# Fitting a minibinder to the strand edge and helices of YchJ

An exposed strand edge offers a binder backbone hydrogen bonds, but the side chains around it must also fit. On the UPF0225 protein YchJ from Nitrosophilus labii, that meant covering nonpolar patches on nearby helices while accommodating several positively charged lysines. All structures and binding effects described here were computed, and none was measured.

Target sequence: MAPDALTLMKSRYCAYATGKVHYIIKTTHPDNSDYTEDTKRWKEDIALFCKNTDFLKLTVLQFIDGKEEAYVTFSAILSSGELKEKSRFLKKDGKWLYVDGEFN

Starting binder sequence: MILIELDLDEGQEAFVLIAERDGRPRYIFLLVDENGRESIYVITPREDPDPEDDVVDAAREIMRSNDPRLLPSEARAFFAHVARELDEDDE

Predicted complex (target, then binder):
Amino acid sequence: MAPDALTLMKSRYCAYATGKVHYIIKTTHPDNSDYTEDTKRWKEDIALFCKNTDFLKLTVLQFIDGKEEAYVTFSAILSSGELKEKSRFLKKDGKWLYVDGEFN
Amino acid sequence: MILIELDLDEGQEAFVLIAERDGRPRYIFLLVDENGRESIYVITPREDPDPEDDVVDAAREIMRSNDPRLLPSEARAFFAHVARELDEDDE
């Protein structure tokens, strides 16, 4: 269990990079638009993304901490190109979970 | 996942998280750049015979290219946490 949203975001990047699909699902908030109880298809989609993508570098640009809501802005260098995202995290039942992001 | 310590040139140390995916290792470093920003580098070596040499060479190139600072105690703590959480998943 990650102690804050920044640690959660960094650990999710490591999970993507190492193909730890269950960790991604386990740490995703129910309000995320990809969230589904049909976890088989969801796992398959994440696994395919991991298989087709090399995760090269992550840079943390900003961390806005909070008690129940937090934001992390990062730049990620993937084999598909650079991704910039401001990710939003909510605390649910004492656990930080990823909700959604704004891409730029 | 395996956490290892690399001794780099001139007494510098790096903590590296090693994980396998699809039969190939991933080497993960946590660094701080010149602006105080944290970065995670993930390296996928392409040569099988000397993966340890590939990791050390990649670490040296990262150090030379970005003037980063290694955060040994913080990297160790973070990677120990990640290894435990990611390896404890039954899926």

The 91-residue binder paired its fourth strand with target L56, L58 and V60 and laid its second helix against the target's helices. Each mutant was made from, and compared with, the best binder so far, called the working design. Mutated positions always belong to the binder.

## Mutant 1

The mutations were R to E at position 21, V to Y at 42 and E to H at 91. Binder R21 had touched target T18, G19 and C50, V42 target A17 and F55, and E91 target H22 and K43.

Predicted binding was greatly reduced, and no reliable complex emerged. Charge reversal at 21 or crowding at 42 could have been responsible.

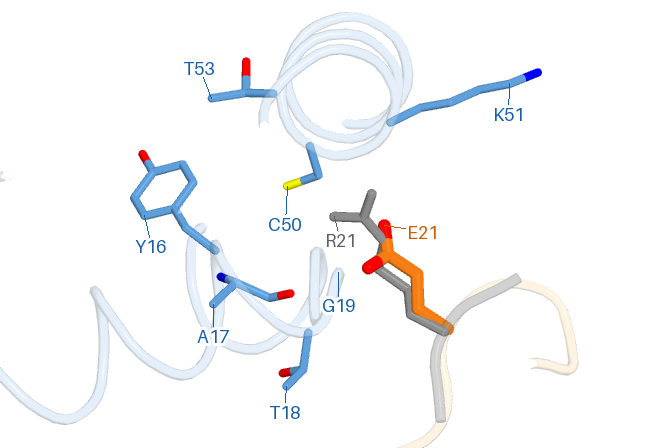
R to E at position 21 near target T18, G19 and C50, with the old side chain gray, the new one orange and target residues blue. Throughout, dashed lines are the polar contacts of just the one model drawn; a bond that most other predictions lack is treated as absent in the text.

## Mutant 2

A to H at position 19 accompanied Y to W at 41. Binder A19, on the second strand, had rested on target T18, while Y41 had packed against and hydrogen-bonded to target K57.

Computed binding went down. The histidine bonded to the backbone of target T18, and the tryptophan kept only the packing. Binder I28 and S39 also lost contacts, suggesting that added bulk had shifted the sheet.

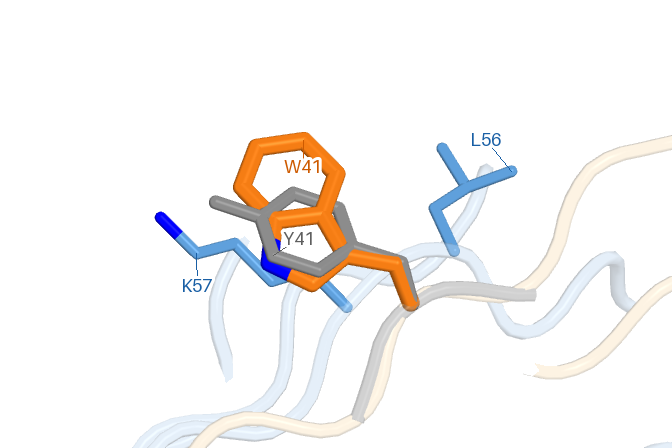
Y to W at position 41, beside target L56 and K57.

## Mutant 3

Three strands changed: A to T at position 19, I to H at 28 and I to F at 40. The original residues had touched target T18, target C14, and target K10, Y13 and L58, respectively.

The set was computed to be highly unfavorable, leaving the binder's placement uncertain. Rings may have fitted poorly where the isoleucines had sat.

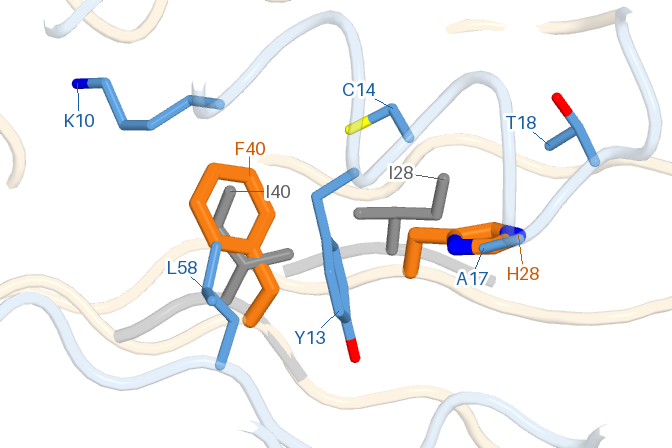
I to F at position 40 and I to H at 28, near target Y13, C14 and L58.

## Mutant 4

This mutant combined E to W at position 38, I to E at 40 and E to Y at 91. The glutamates had formed salt bridges with target K10 and K43, and the isoleucine had nestled against target Y13 and L58.

Computed binding fell steeply, with no dependable structure. Removing ion pairs while pushing a charge into nonpolar surroundings was a plausible cause.

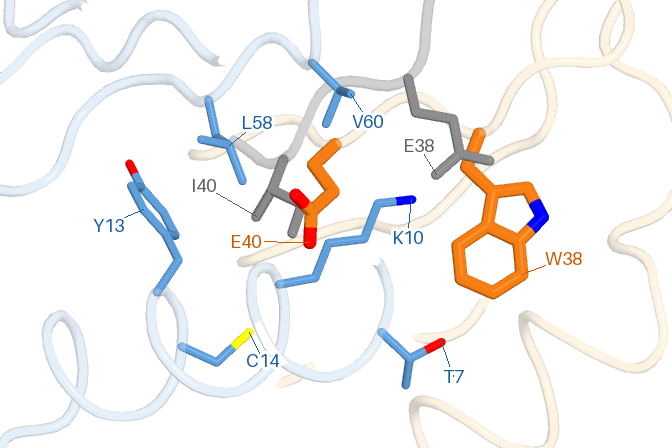
I to E at position 40 and E to W at 38, near target K10, Y13, L58 and V60.

## Mutant 5

V to A at position 42 came with F to A at 78 and E to L at 85. The valine had covered target A17 and F55, and the phenylalanine target T7, K10, S11 and C14. The glutamate had bonded to the backbone of target M1.

These mutations were expected to reduce affinity severely. Binder A42 kept only its backbone bond and A78 hardly reached the target. New packing by L85 on target M1, A2 and Y23 apparently could not offset the lost surface.

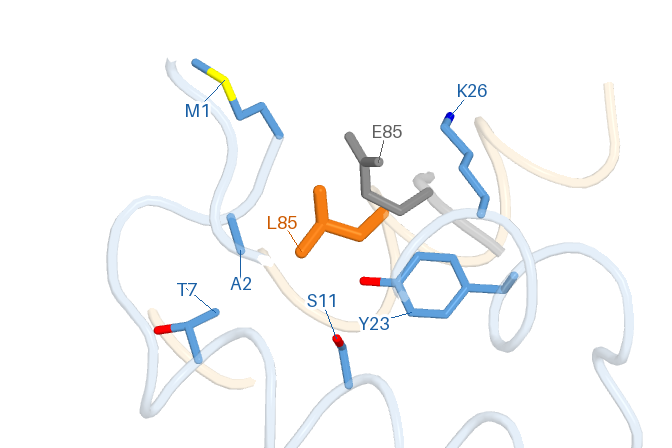
E to L at position 85, near target M1, A2 and Y23.

## Mutant 6

R to G at position 21 was paired with P to A at 51. The arginine had lain across target T18 and G19 and hydrogen-bonded to the backbone of target C50. The proline, in the first helix, had no lasting target contact.

Predicted binding was reduced. Binder G21 only grazed target T18, which binder R26 now contacted, and A51 stayed off the interface. Losing the arginine's reach seemed the likelier cause.

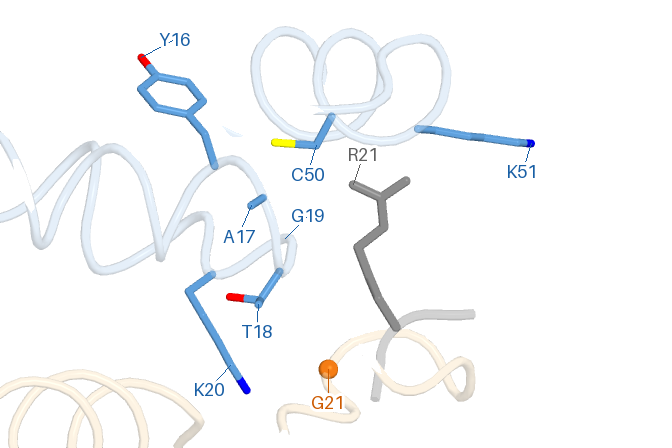
R to G at position 21, near target T18, G19 and C50.

## Mutant 7

Next came E to L at position 38, V to I at 42 and L to P at 86. Binder E38 had paired with target K10, V42 had touched target A17 and F55, and L86 target A15, K20 and Y23.

Computed binding dropped sharply, and the complex could not be modelled with confidence. Proline, which lacks a backbone amide hydrogen, may have disrupted the helix, compounding the loss of charge at 38.

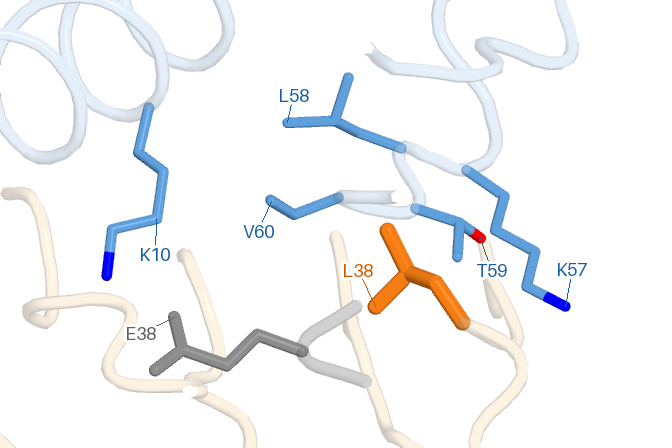
E to L at position 38, overlaid on the working design's pose near target K10 and V60.

## Mutant 8

The mutations were M to A at position 1 and R to S at 37. The methionine had leaned on target T18 and K20, and the arginine on target T59 and L61.

The pair was computed to be unfavorable. Binder A1 held no steady contact and S37 merely brushed target V60. Shorter side chains probably gave up more than a new salt bridge between binder E85 and target K26 returned.

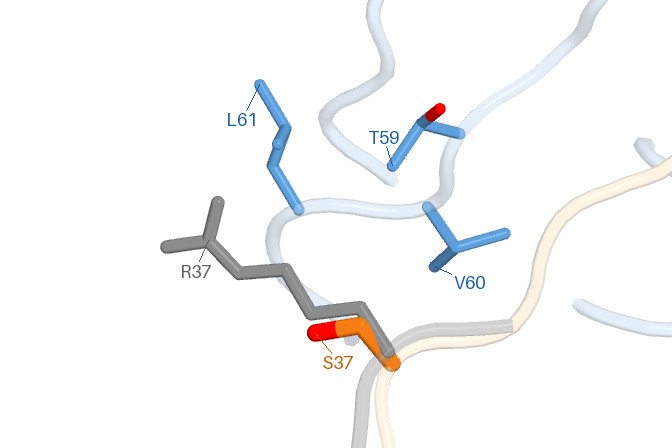
R to S at position 37, beside target T59, V60 and L61.

## Mutant 9

E to P at position 20 joined F to R at 78. The glutamate had scarcely met target T18, whereas the phenylalanine had covered target T7, K10, S11 and C14.

Predicted binding was much reduced. Binder R78 touched target L6 but sat close to positive target K10, P20 made no stable contact, and R37 lost its packing. Repulsion, lost aromatic surface and a proline within a strand could all have contributed.

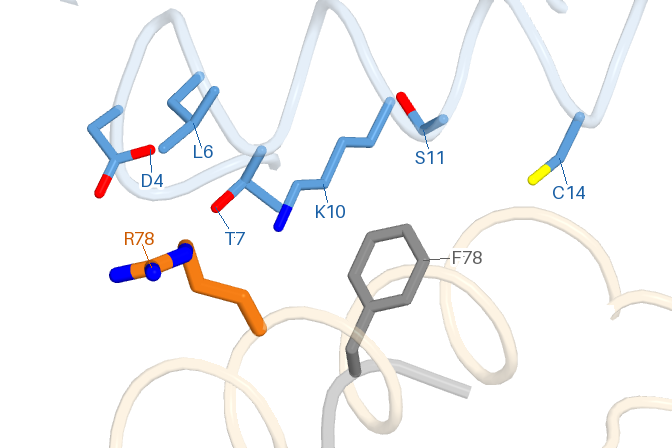
F to R at position 78, near target L6, K10 and C14.

## Mutant 10

Consecutive fourth-strand residues changed: I to Y at position 40, Y to D at 41 and V to F at 42. The outer two had faced target residues including Y13 and A17, and the middle one target K57.

Computed binding went far down, and no convincing arrangement was found. Larger rings at 40 and 42 may have held the paired strands apart.

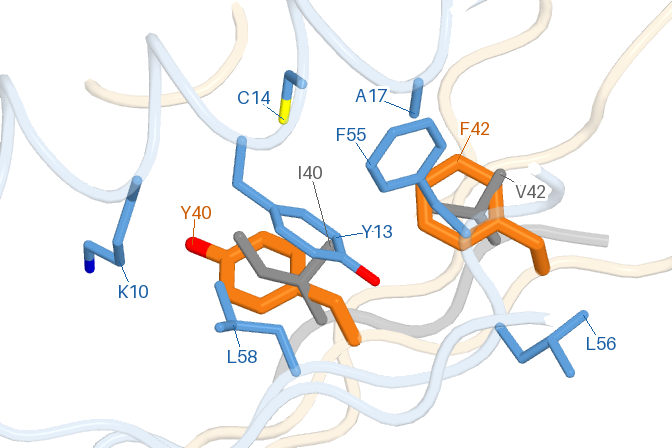
I to Y at position 40 and V to F at 42, near target Y13, A17, F55 and L58.

## Mutant 11

This mutant carried R to Q at position 21, I to K at 40 and Y to E at 41. The arginine had bonded to target C50 and the tyrosine to target K57, while the isoleucine had touched target K10, Y13 and L58.

The combination was expected to reduce affinity greatly. No trustworthy pose showed why, though burying a lysine beside target K10 would probably be costly.

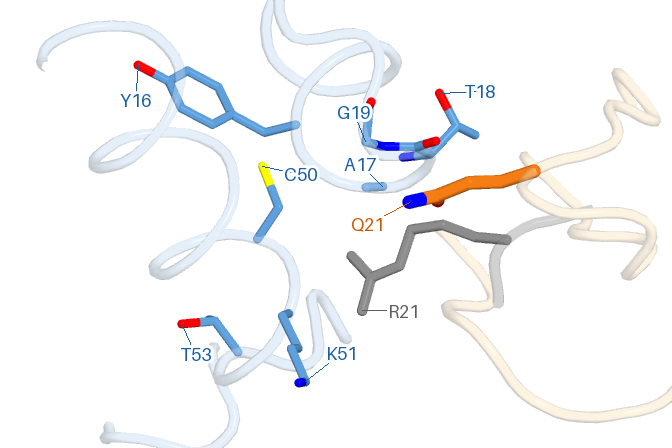
R to Q at position 21, near target T18, G19 and C50.

## Mutant 12

A to M at position 19 was combined with V to P at 82 and E to R at 85. The old residues had contacted target T18, S11 and M1, respectively.

Predicted binding was severely reduced, with the binding mode unresolved. A proline inside the second helix was one suspect, alongside the added bulk and reversed charge.

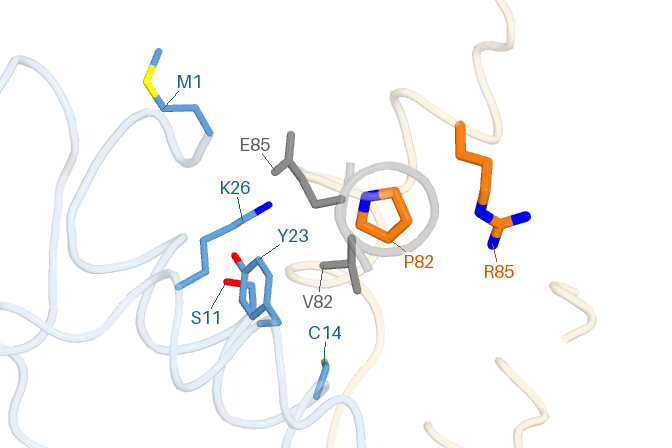
E to R at position 85 and V to P at 82, overlaid on the working design's pose near target M1, S11 and K26.

## Mutant 13

R to H at position 37 accompanied S to E at 39. The arginine had lain over target T59 and L61, and the serine had hydrogen-bonded to target T59.

Predicted binding was improved, and both mutations entered the working design. Binder H37 preserved the packing, while E39 lay against target K57 and T59 and formed a salt bridge with that lysine. Complementary charge plausibly helped, although neither mutation was tested alone.

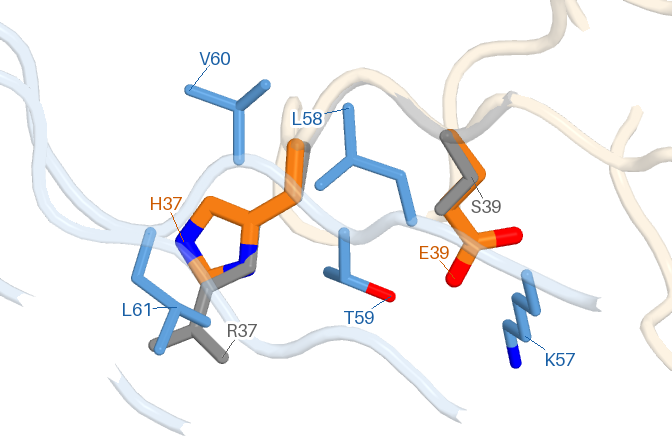
S to E at position 39 and R to H at 37, beside target K57, T59 and L61.

## Mutant 14

The second helix received V to G at position 82 and D to E at 87. The valine had rested on target S11, and the aspartate had just reached target K20.

This pair was computed to be strongly unfavorable and gave no reliable pose. Glycine may have both removed packing and loosened the helix.

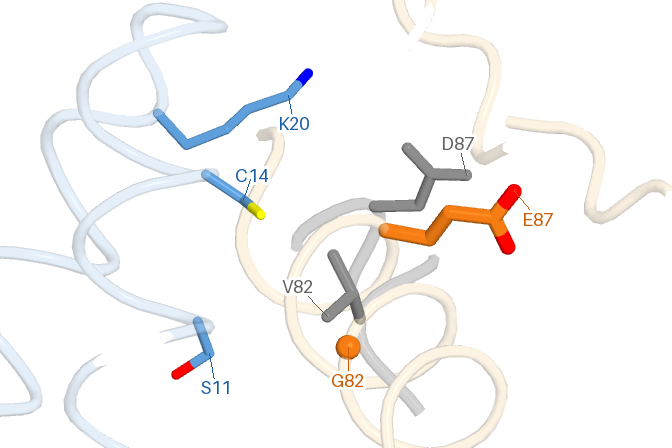
V to G at position 82 and D to E at 87, near target S11, C14 and K20.

## Mutant 15

Y to W at position 41 came with E to A at 47 and D to A at 89. The tyrosine had bonded to target K57, and the loop glutamate had no regular target partner. The aspartate had touched target Y23 and formed a salt bridge with target K26.

Computed binding went up, and all three were carried forward. Binder W41 lay against target K57, and A89 against target H22 and Y23. Binder E85, D87 and D90 gained contacts with target Y23, K20 and H22, respectively, so the helix end may have settled better. Tryptophan had also appeared in mutant 2, leaving its own contribution unclear.

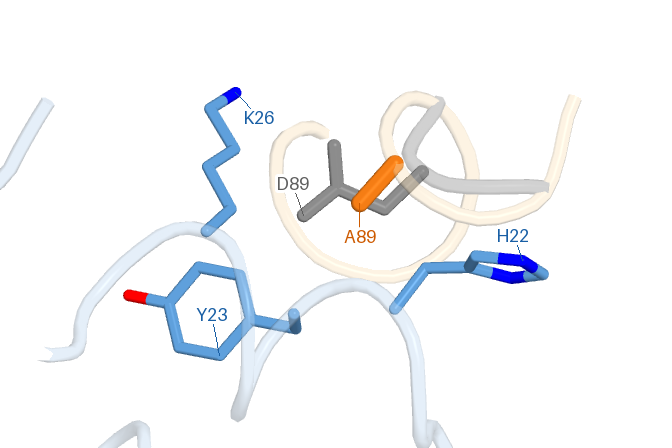
D to A at position 89, near target H22, Y23 and K26.

## Mutant 16

The mutations were I to D at position 40 and E to V at 85. The isoleucine had sat among target K10, Y13, C14 and L58, and the glutamate had engaged target M1, Y23 and K26.

Predicted binding was drastically reduced, without a credible complex. As with earlier charged replacements at 40, the cost of stripping water from a charge was a likely factor. Valine also could not keep the salt bridge to target K26.

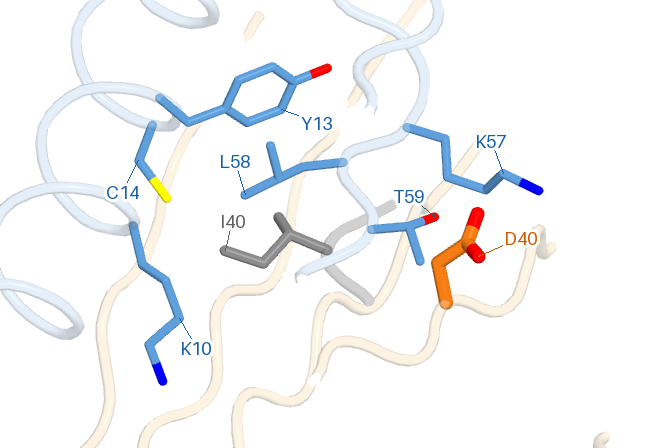
I to D at position 40, overlaid on the working design's pose near target K10, Y13, C14 and L58.

## Mutant 17

E to Q at position 38 joined T to R at 44 and H to F at 81. The glutamate had engaged target K10 and V60, the loop threonine had no persistent contact, and the histidine had touched target M1 and A2.

Predicted binding was essentially unchanged, so the working design was retained. Binder Q38 replaced the salt bridge to target K10 with a hydrogen bond, R44 paired with target D54, and F81 additionally reached target T7. Gains and losses may have cancelled.

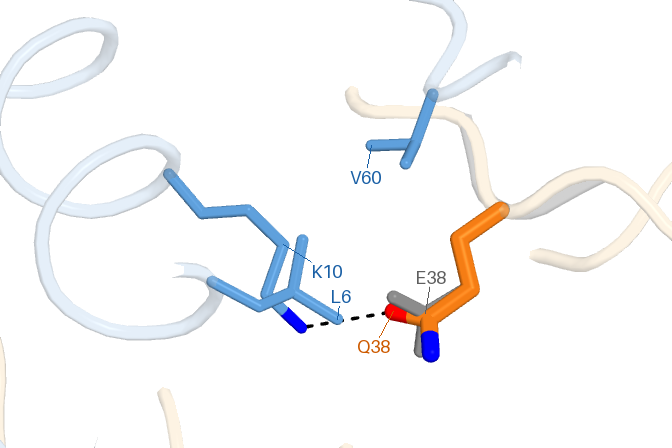
E to Q at position 38, near target L6, K10 and V60.

## What the target wants from a binder

The best design overall was mutant 15, carrying R to H at position 37, S to E at 39, Y to W at 41, E to A at 47 and D to A at 89. Its interface was predicted with confidence.

Final binder sequence: MILIELDLDEGQEAFVLIAERDGRPRYIFLLVDENGHEEIWVITPRADPDPEDDVVDAAREIMRSNDPRLLPSEARAFFAHVARELDEADE

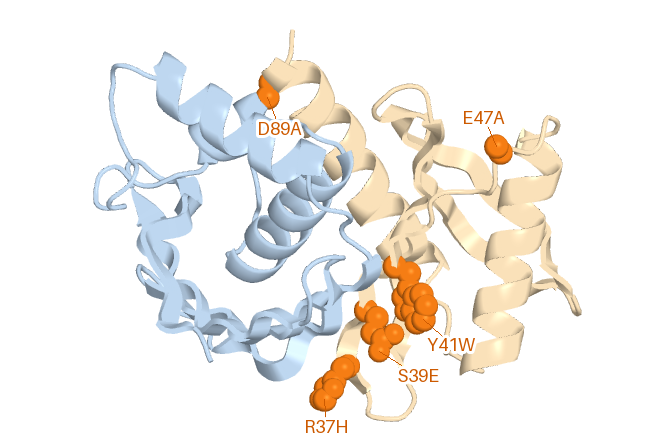
The final complex, with the target pale blue, the binder pale orange and side chains that differ from the start as orange spheres.

The predictions favored a strand whose positions 38, 40 and 42 paired with the target backbone, with medium-sized aliphatic side chains at 40 and 42. They favored a polar partner for target K10 at 38, and H37, E39 and an aromatic residue at 41 over target T59 and K57, although the E39 salt bridge did not persist in the final model. Elsewhere, they favored keeping binder M1, A19 and R21 around target T18, and binder I28 on target C14.

On the binder's second helix, the favored pattern was nonpolar packing from F78, V82, L86 and A89, with acidic residues at 85, 87 and 90 meeting target K26 and K20.

Because mutations always came in groups, the features to avoid remained inferences. The predictions disfavored designs with charges at 40, rings at 40 or 42, a small or positive residue at 78, shortened side chains at 21, or proline or glycine within the contacting helix.